Q: A phenylalanine sits on a helix of the target, beside a stretch of loops and strands. What protein is this, and what is the binder? These are the starting sequences.

Target: MNFEQHMYGRPKVVCIGSAIVDIEVLSTEETKESKKGEISYFPAEIKQRAGGVARNHAEALARLGIDVDLISAFGIDLNGDPDIGATFLFKKWEGLENLDFSHSLFTKECSTATSVSIESKKGLQQGFINVEVLLNKIDY

Starting binder: QVQLVESGGGLVQPGRSLRLSCAASGYIISVYRTAWYRQAPGKQRELVASINLPGDTKYADSVKGRFTISRDNGKNTVYLQMNSLKPEDTAVYYCNVKNGNYWGQGTQVTVSS

Co-folded model of the target and the binder:
């Protein structure tokens, strides 16, 4: 294998790291003044987006025509099917044949990584994140 | 766009074997549950075998011990090895992915003397 074939033929890039479902809560009102023991509801846009640094890089490279392996981690349910978060992420990649994420870790022990961010006129107020699947399952 | 293509059907004598293939494009087959179903004339489509993401398999009672579902991730393909075929196995066999969301066109299997 000569150097040019290795660099320009069918190069394969490996992206290792995070794939996350980002839930963004965008409110035009202040969201506090919570009352003890009560639930207050505020109008907001709630959006679900595909995120994660490794996922973002892998998808971008694949859409440029580069063959890419994504090595991340995803949750599966008790039946052995992708969980809701994984299903959302995989749907974004249908038809993208040069992106291969099948060598990632798939586990029943925790769910696909998720973040929730809450933002208002005053900017980002709070963020919540569960990345247990990434921290406990990718050993490299 | 997901596409599933079945192949390997045909006419065989009882007691013989066939191997069906389901080749997928537009997604990675191994990250979803994949199943073989069959439908005989005048009957409802029935589950024959399935394989989930970790590789756990299930079989219809009528085919246990004779049929084996497997996959080759490098070829993005799922197989159904059908041994000791009986006339009752005569049907159109369909590949299915994501619990009914995607189906192939089917391949005819006929077991006859």
């Amino acid at each position: 294998m000569n150097f040019e074939q290795h660099m320009y033929g069918r190069p394969k890039v490996v992206c290792i790291g995070s794939a996350i479902v980002d839930i963004e809560v965008l409110s035009t009102e202040e969201t506090k003044e919570s009352k003890k023991g009560e639930i207050s509801y505020f109008p907001a846009e709630i959006k679900q987006r595909a995120g994660g640094v490794a996922r973002n890089h892998a998808e971008a490279l694949a859409r440029l025509g580069i063959d890419v392996d994504l090595i991340s981690a995803f949750g599966i349910d008790l039946n052995g099917d992708p969980d809701i978060g994984a299903t959302f992420l995989f749907k974004k990649w249908e038809g993208l044949e040069n992106l291969d994420f099948s060598h990632s870790l798939f586990t029943k022990e925790c769910s696909t990584a998720t973040s929730v961010s809450i933002e208002s006129k005053k900017g980002l107020q709070q963020g919540f994140i569960n990345v247990e699947v990434l921290l406990n399952k990718i050993d490299y | 766009q997901v596409q599933l293509v079945e192949s390997g059907g045909g006419l065989v004598q009882p007691g013989r074997s066939l191997r069906l293939s389901c080749a997928a494009s537009g997604y990675i087959i191994s990250v979803y549950r994949t199943a073989w179903y069959r439908q005989a004339p005048g009957k409802q489509r029935e589950l024959v075998a399935s394989i989930n993401l970790p590789g756990d398999t299930k079989y219809a009672d009528s085919v246990k011990g004779r049929f084996t579902i497997s996959r080759d991730n490098g070829k993005n393909t799922v197989y159904l090895q059908m041994n000791s075929l009986k006339p009752e196995d005569t049907a159109v066999y369909y590949c299915n992915v994501k619990n009914g969301n995607y189906w192939g066109q089917g391949t005819q299997v006929t077991v006859s003397s």

A: The target is a carbohydrate kinase PfkB domain-containing protein from Meloidogyne incognita, and that residue is its Phe90. The binder is a nanobody, numbered sequentially rather than by an antibody scheme, whose Val31 and Tyr32 rest against that ring. Nothing here is measured: the structures and all effects on binding are computed.

Q: What happens with the binder substitutions Y32L and N99D?

A: This design is predicted to bind far worse than the start. Tyr32 in CDR1 normally lies against target Phe90, while Asn99 in CDR3 has no steady partner. The variant has no reliable pose, and neither substitution can be blamed separately.

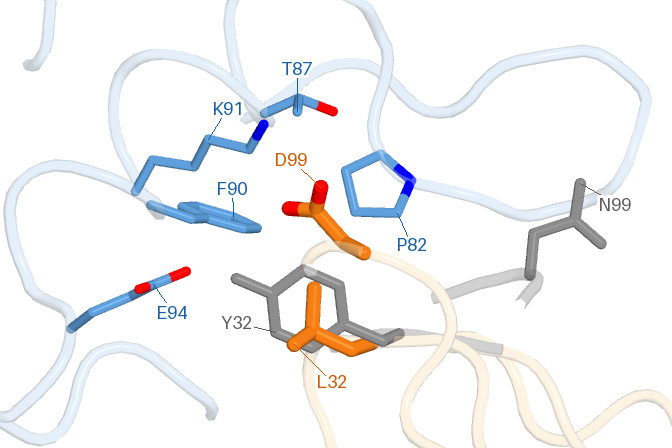
Y32L and N99D near target Phe90, Lys91 and Glu94, with old side chains gray, new ones orange and target residues blue. Each close-up shows one of several predicted models, with close polar atoms joined by dashes; a bond that most other predictions lack is treated as absent in the text.

Q: And Y32R alone?

A: The calculation strongly disfavors it, and cannot place the binder with confidence. A flexible, charged arginine is probably a poor replacement for an aromatic ring against target Phe90.

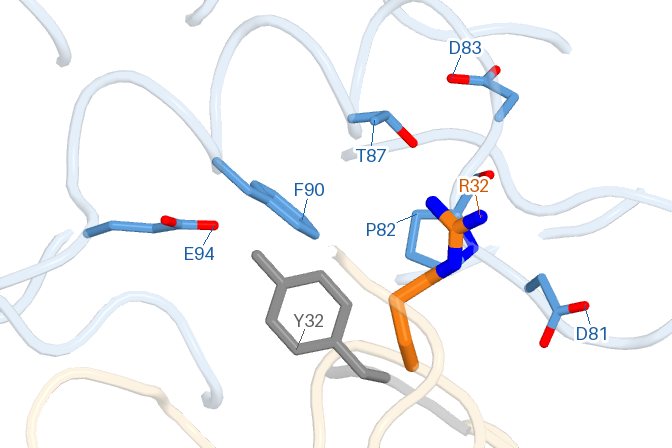
Y32R laid onto the earlier pose, near target Pro82 and Phe90.

Q: How about S30I with R33Y, both in CDR1?

A: Predicted binding is far worse, with no dependable pose. Ser30 only grazes target Ser102, but Arg33 forms a salt bridge with target Asp81 and a hydrogen bond to the target's Asn79 backbone. Losing that charge is a plausible cause, though it is not isolated.

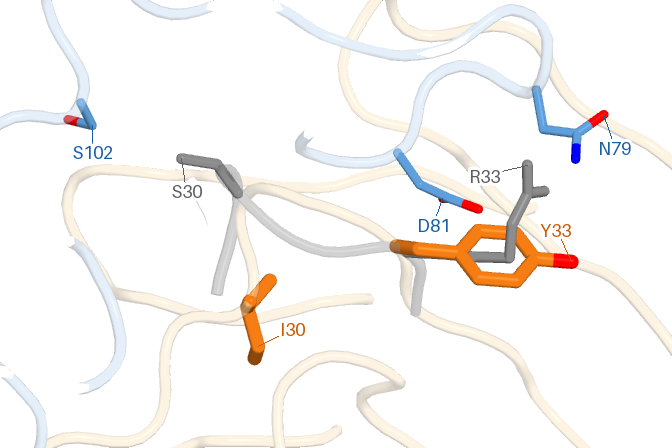
R33Y and S30I laid onto the earlier pose, near target Asn79, Asp81 and Ser102.

Q: What do G26H and P54H do?

A: They are heavily disfavored together, and the pose becomes uncertain. Gly26 in CDR1 uses its backbone to hydrogen-bond with target Gly95 and Glu97, and Pro54 in CDR2 rests on target Ile76 and Gly80. Glycine and proline have unusual backbone preferences, so either histidine might distort its loop.

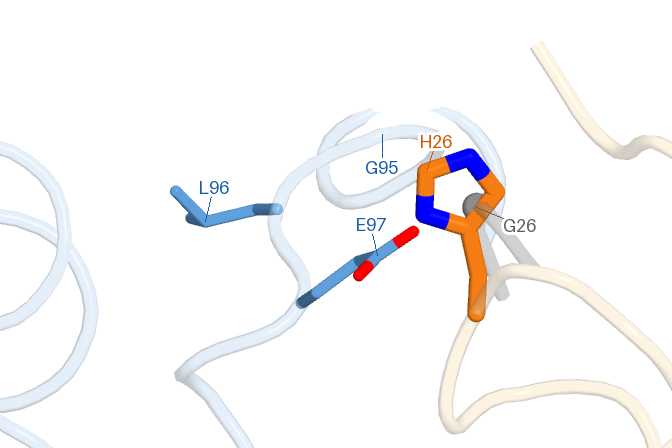
G26H laid onto the earlier pose, near target Gly95, Leu96 and Glu97.

Q: What about P54S with Y102F?

A: This design is predicted to bind worse. Ser54 only brushes target Ile76 and Gly80, where proline fits closely. In CDR3, Phe102 lacks the hydroxyl that hydrogen-bonds to target Glu94, and it hardly meets that residue. Either loss could matter.

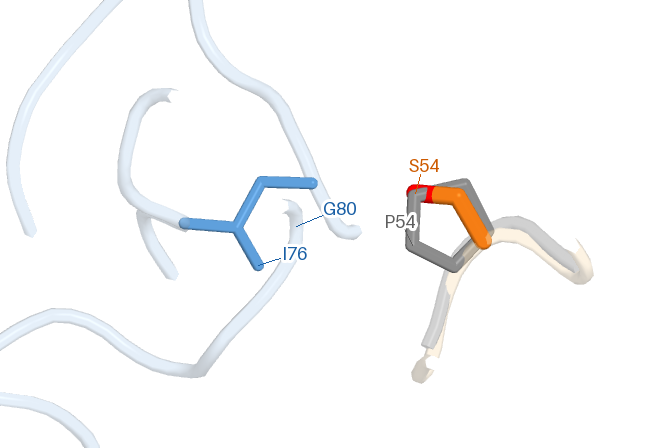
P54S beside target Ile76 and Gly80.

Q: How does Y32F with L53I fare?

A: Predicted binding is about unchanged, so the start remains the best design so far. Phe32 still meets target Phe90. In CDR2, Ile53 keeps leucine's backbone hydrogen bond with target Gly80 and its contacts with target Pro82 and Phe106, and adds Asp81. Elsewhere, binder Tyr27 reaches target Glu94, and binder Lys98 switches its salt bridge from target Glu94 to Asp81.

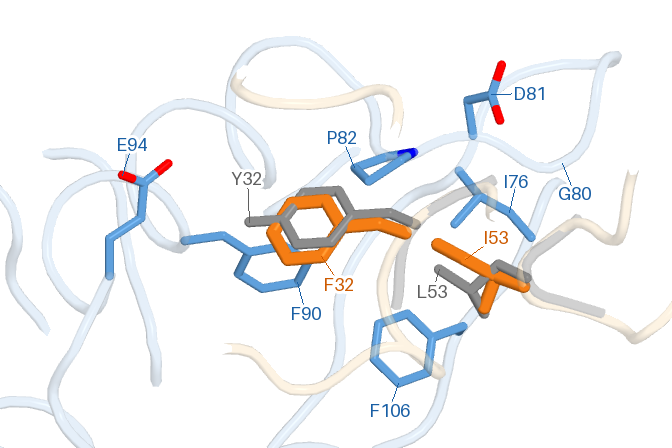
L53I and Y32F near target Pro82, Phe90 and Phe106.

Q: And Y32E with L53H, at the same positions?

A: The calculation strongly disfavors the pair and finds no convincing pose. Both put polar groups where the starting residues meet hydrophobic ones, the target's Phe90, Pro82 and Phe106, which probably suits neither spot.

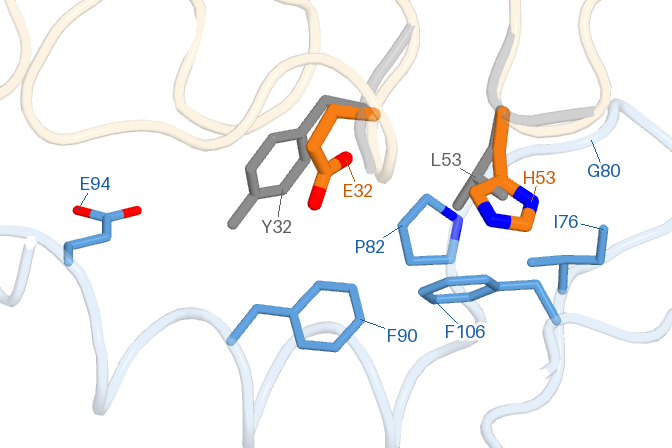
L53H and Y32E laid onto the earlier pose, near target Pro82, Phe90 and Phe106.

Q: What does L53F do alone?

A: It is predicted to bind far worse, with no trustworthy placement. Phenylalanine is hydrophobic like leucine, so the likely trouble is fitting a larger, rigid ring beside target Pro82 and Phe106.

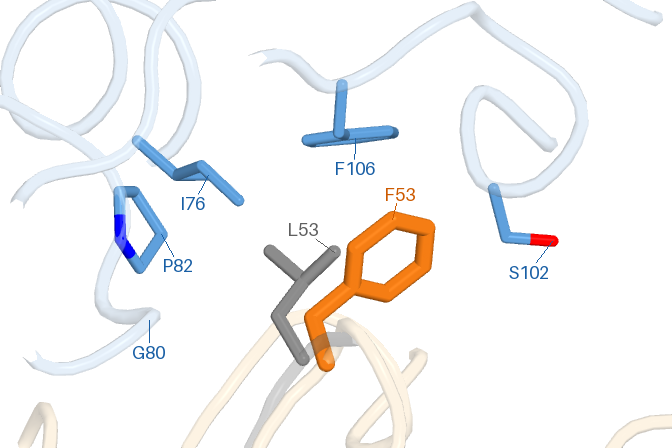
L53F near target Gly80, Pro82 and Phe106.

Q: What does L53I do alone?

A: It is predicted to bind better, and becomes the best design so far. Ile53 retains the backbone bond to target Gly80 and the contacts with target Pro82 and Phe106, while also reaching Asp81. Branching nearer the backbone may fit this surface more closely. The result also suggests that Y32F offsets this gain in the earlier pairing.

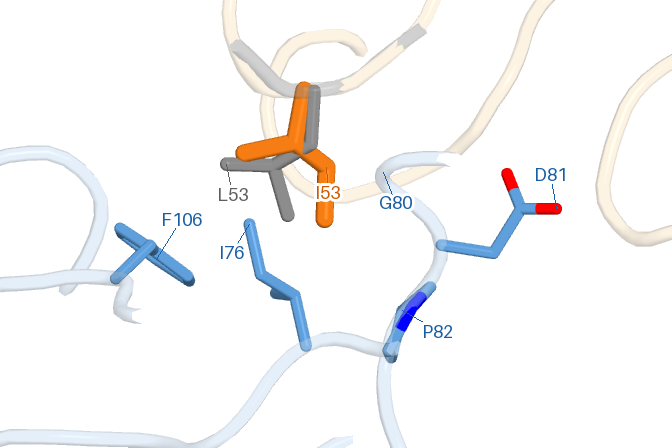
L53I near target Gly80, Asp81, Pro82 and Phe106.

Q: With Ile53 carried forward, what about I53F and D56E?

A: This design is strongly disfavored and has no settled pose. Asp56 in CDR2 only skims target Lys108, whereas Ile53 sits against target Asp81, Pro82 and Phe106. Phenylalanine is the likelier culprit, given its earlier result alone.

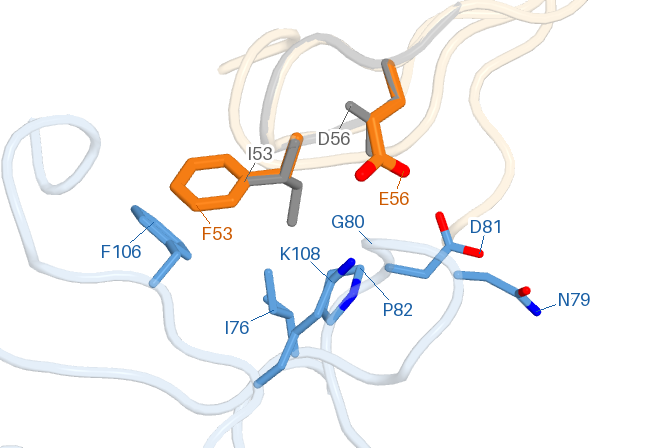
I53F and D56E laid onto the earlier pose, near target Pro82, Phe106 and Lys108.

Q: How does P54D turn out?

A: Binding is predicted to be far worse. Asp54 gains a salt bridge with target Lys108, but proline's contacts with target Ile76 and Gly80 disappear, as does the backbone bond between binder Ile53 and target Gly80. Proline may hold the loop in a shape worth more than the new charge pair.

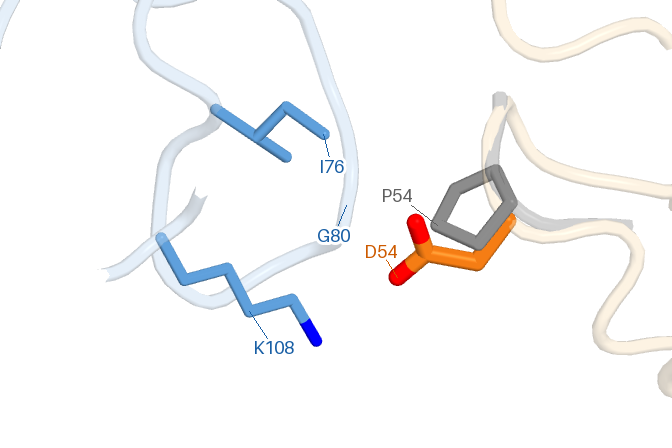
P54D near target Ile76, Gly80 and Lys108.

Q: What about K98L in CDR3?

A: The calculation is essentially indifferent, and the substitution is not kept. Lys98 forms a salt bridge with target Glu94 but also lies near the positive target Lys91. Leucine makes no lasting contact, so losing an attraction and a repulsion may balance out.

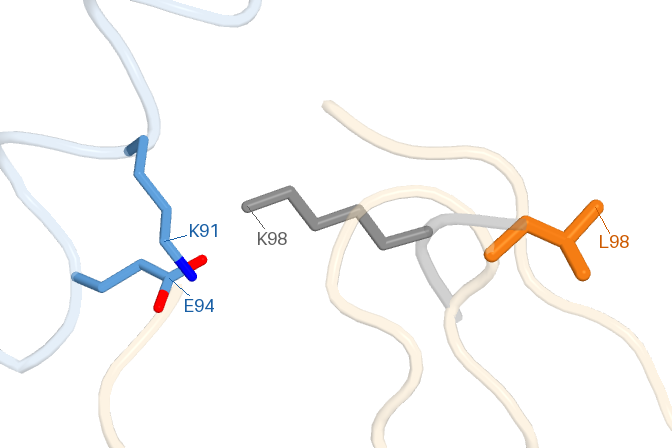
K98L near target Lys91 and Glu94.

Q: And V31I in CDR1?

A: It is predicted to bind far worse. Val31 nestles among target Phe90, Phe101, Ser102 and Phe106. Isoleucine keeps only Phe90 and Phe101, and binder Arg33 no longer presses against target Asp81. The space seems too tight for even one extra carbon.

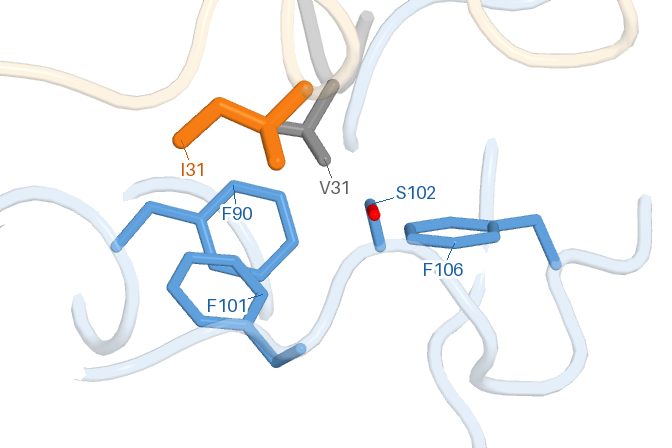
V31I among target Phe90, Phe101, Ser102 and Phe106.

Q: What comes of S30N with N52D?

A: The pair is heavily disfavored, leaving the binder's position unresolved. Ser30 is peripheral, but Asn52 in CDR2 hydrogen-bonds to the target's Asn79 backbone and touches its Gly80. An aspartate side chain cannot donate a hydrogen bond and brings negative charge near target Asp81, which may contribute.

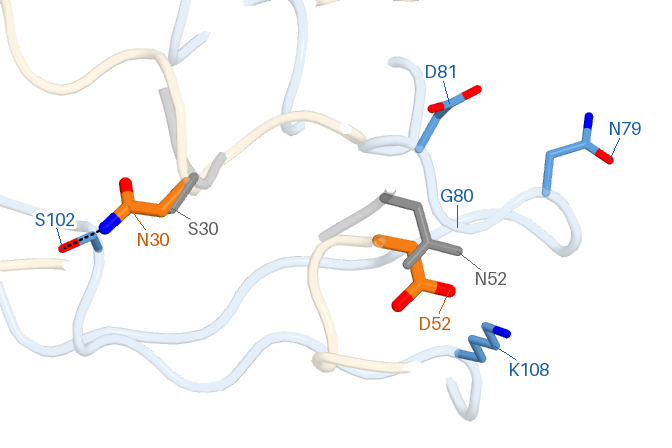
N52D and S30N near target Asn79, Gly80, Asp81 and Ser102.

Q: And S30Y by itself?

A: Predicted binding is far worse, and no reliable pose emerges. Serine's faint contact with target Ser102 does not explain so large an effect, though there may be little room for a bigger side chain.

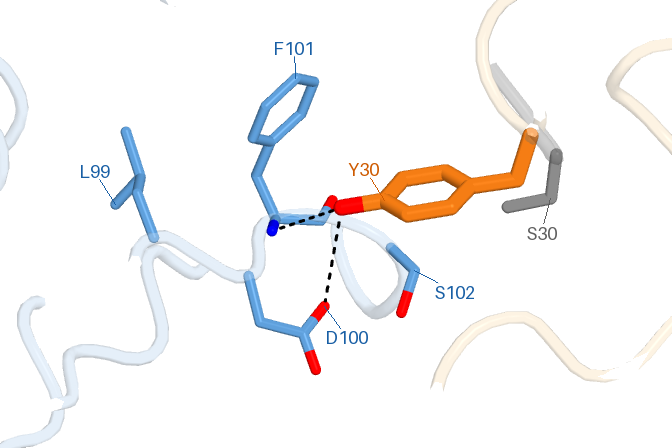
S30Y near target Asp100, Phe101 and Ser102.

Q: What happens with I53V and D56E?

A: The calculation favors this design, which becomes the best design so far. Val53 keeps the backbone bond to target Gly80 and lies against the target's Ile76, Gly80, Pro82 and Phe106, giving up Asp81. Glu56, longer than aspartate, forms a salt bridge with target Lys108. Both substitutions carry forward, and their shares of the gain cannot be separated.

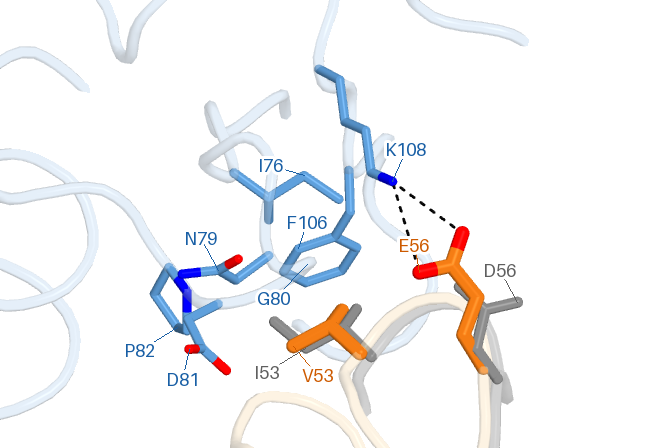
I53V and D56E near target Ile76, Pro82, Phe106 and Lys108.

Q: From there, what does E56Y do?

A: It is predicted to bind far worse. The salt bridge with target Lys108 vanishes and tyrosine finds no stable partner, suggesting that the charge pair matters in this design.

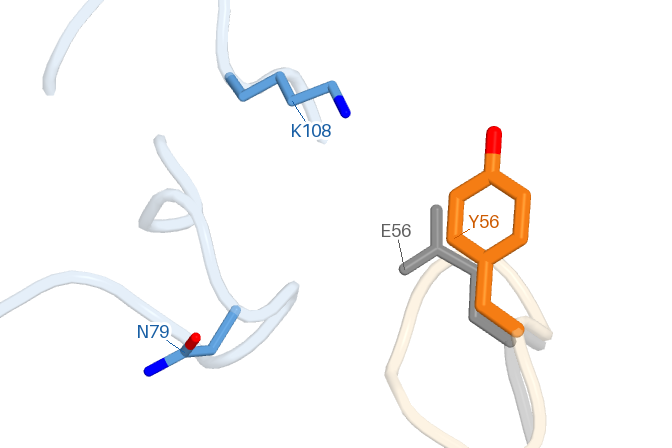
E56Y near target Asn79 and Lys108.

Q: And N52K?

A: It is strongly disfavored, with no credible placement. Asn52 fits closely against the target backbone at Asn79 and Gly80, and lysine is probably too long to reproduce its hydrogen bond.

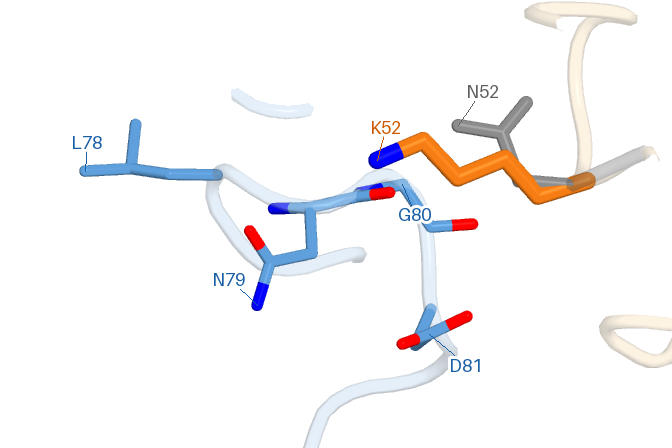
N52K laid onto the earlier pose, near target Asn79, Gly80 and Asp81.

Q: Which design is best overall?

A: The one that differs from the start by L53V and D56E. It is predicted to bind far better than the start, with moderate confidence in the modelled interface.

Final binder: QVQLVESGGGLVQPGRSLRLSCAASGYIISVYRTAWYRQAPGKQRELVASINVPGETKYADSVKGRFTISRDNGKNTVYLQMNSLKPEDTAVYYCNVKNGNYWGQGTQVTVSS

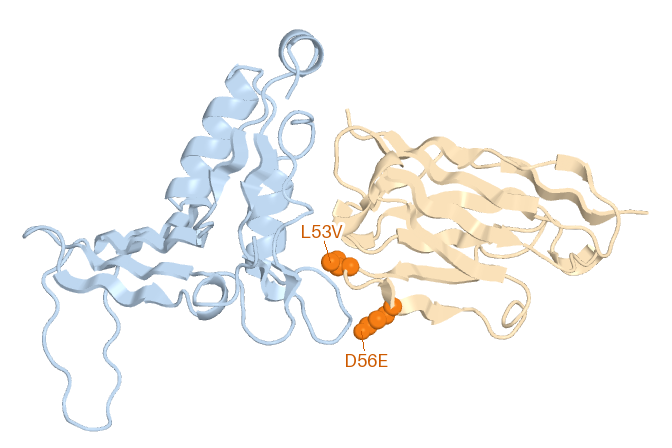
The final complex, with the target pale blue, the binder pale orange and the L53V and D56E side chains as orange spheres.

Q: So what does this target want from a binder?

A: In CDR1, the predictions favor a compact Val31 among the target's phenylalanines and an aromatic Tyr32 against target Phe90. In CDR2, they favor a short, neutral Asn52 at the target's Asn79 backbone, valine or isoleucine at 53 against target Pro82 and Phe106, Pro54 against target Ile76, and Glu56 reaching target Lys108.

The favored design also keeps Arg33 paired with target Asp81, the Gly26 backbone bonded to target Gly95 and Glu97, Ile28 against target Asp100 to Ser102, and Tyr102 bonded to target Lys91 and Glu94, although none of these is varied alone.

The predictions argue against extra bulk at binder positions 30 and 31, charge at 32 or 52, rings at 53, and giving up Pro54 or Glu56. They favor a close fit, with salt bridges added only where the backbone hydrogen bonds stay intact.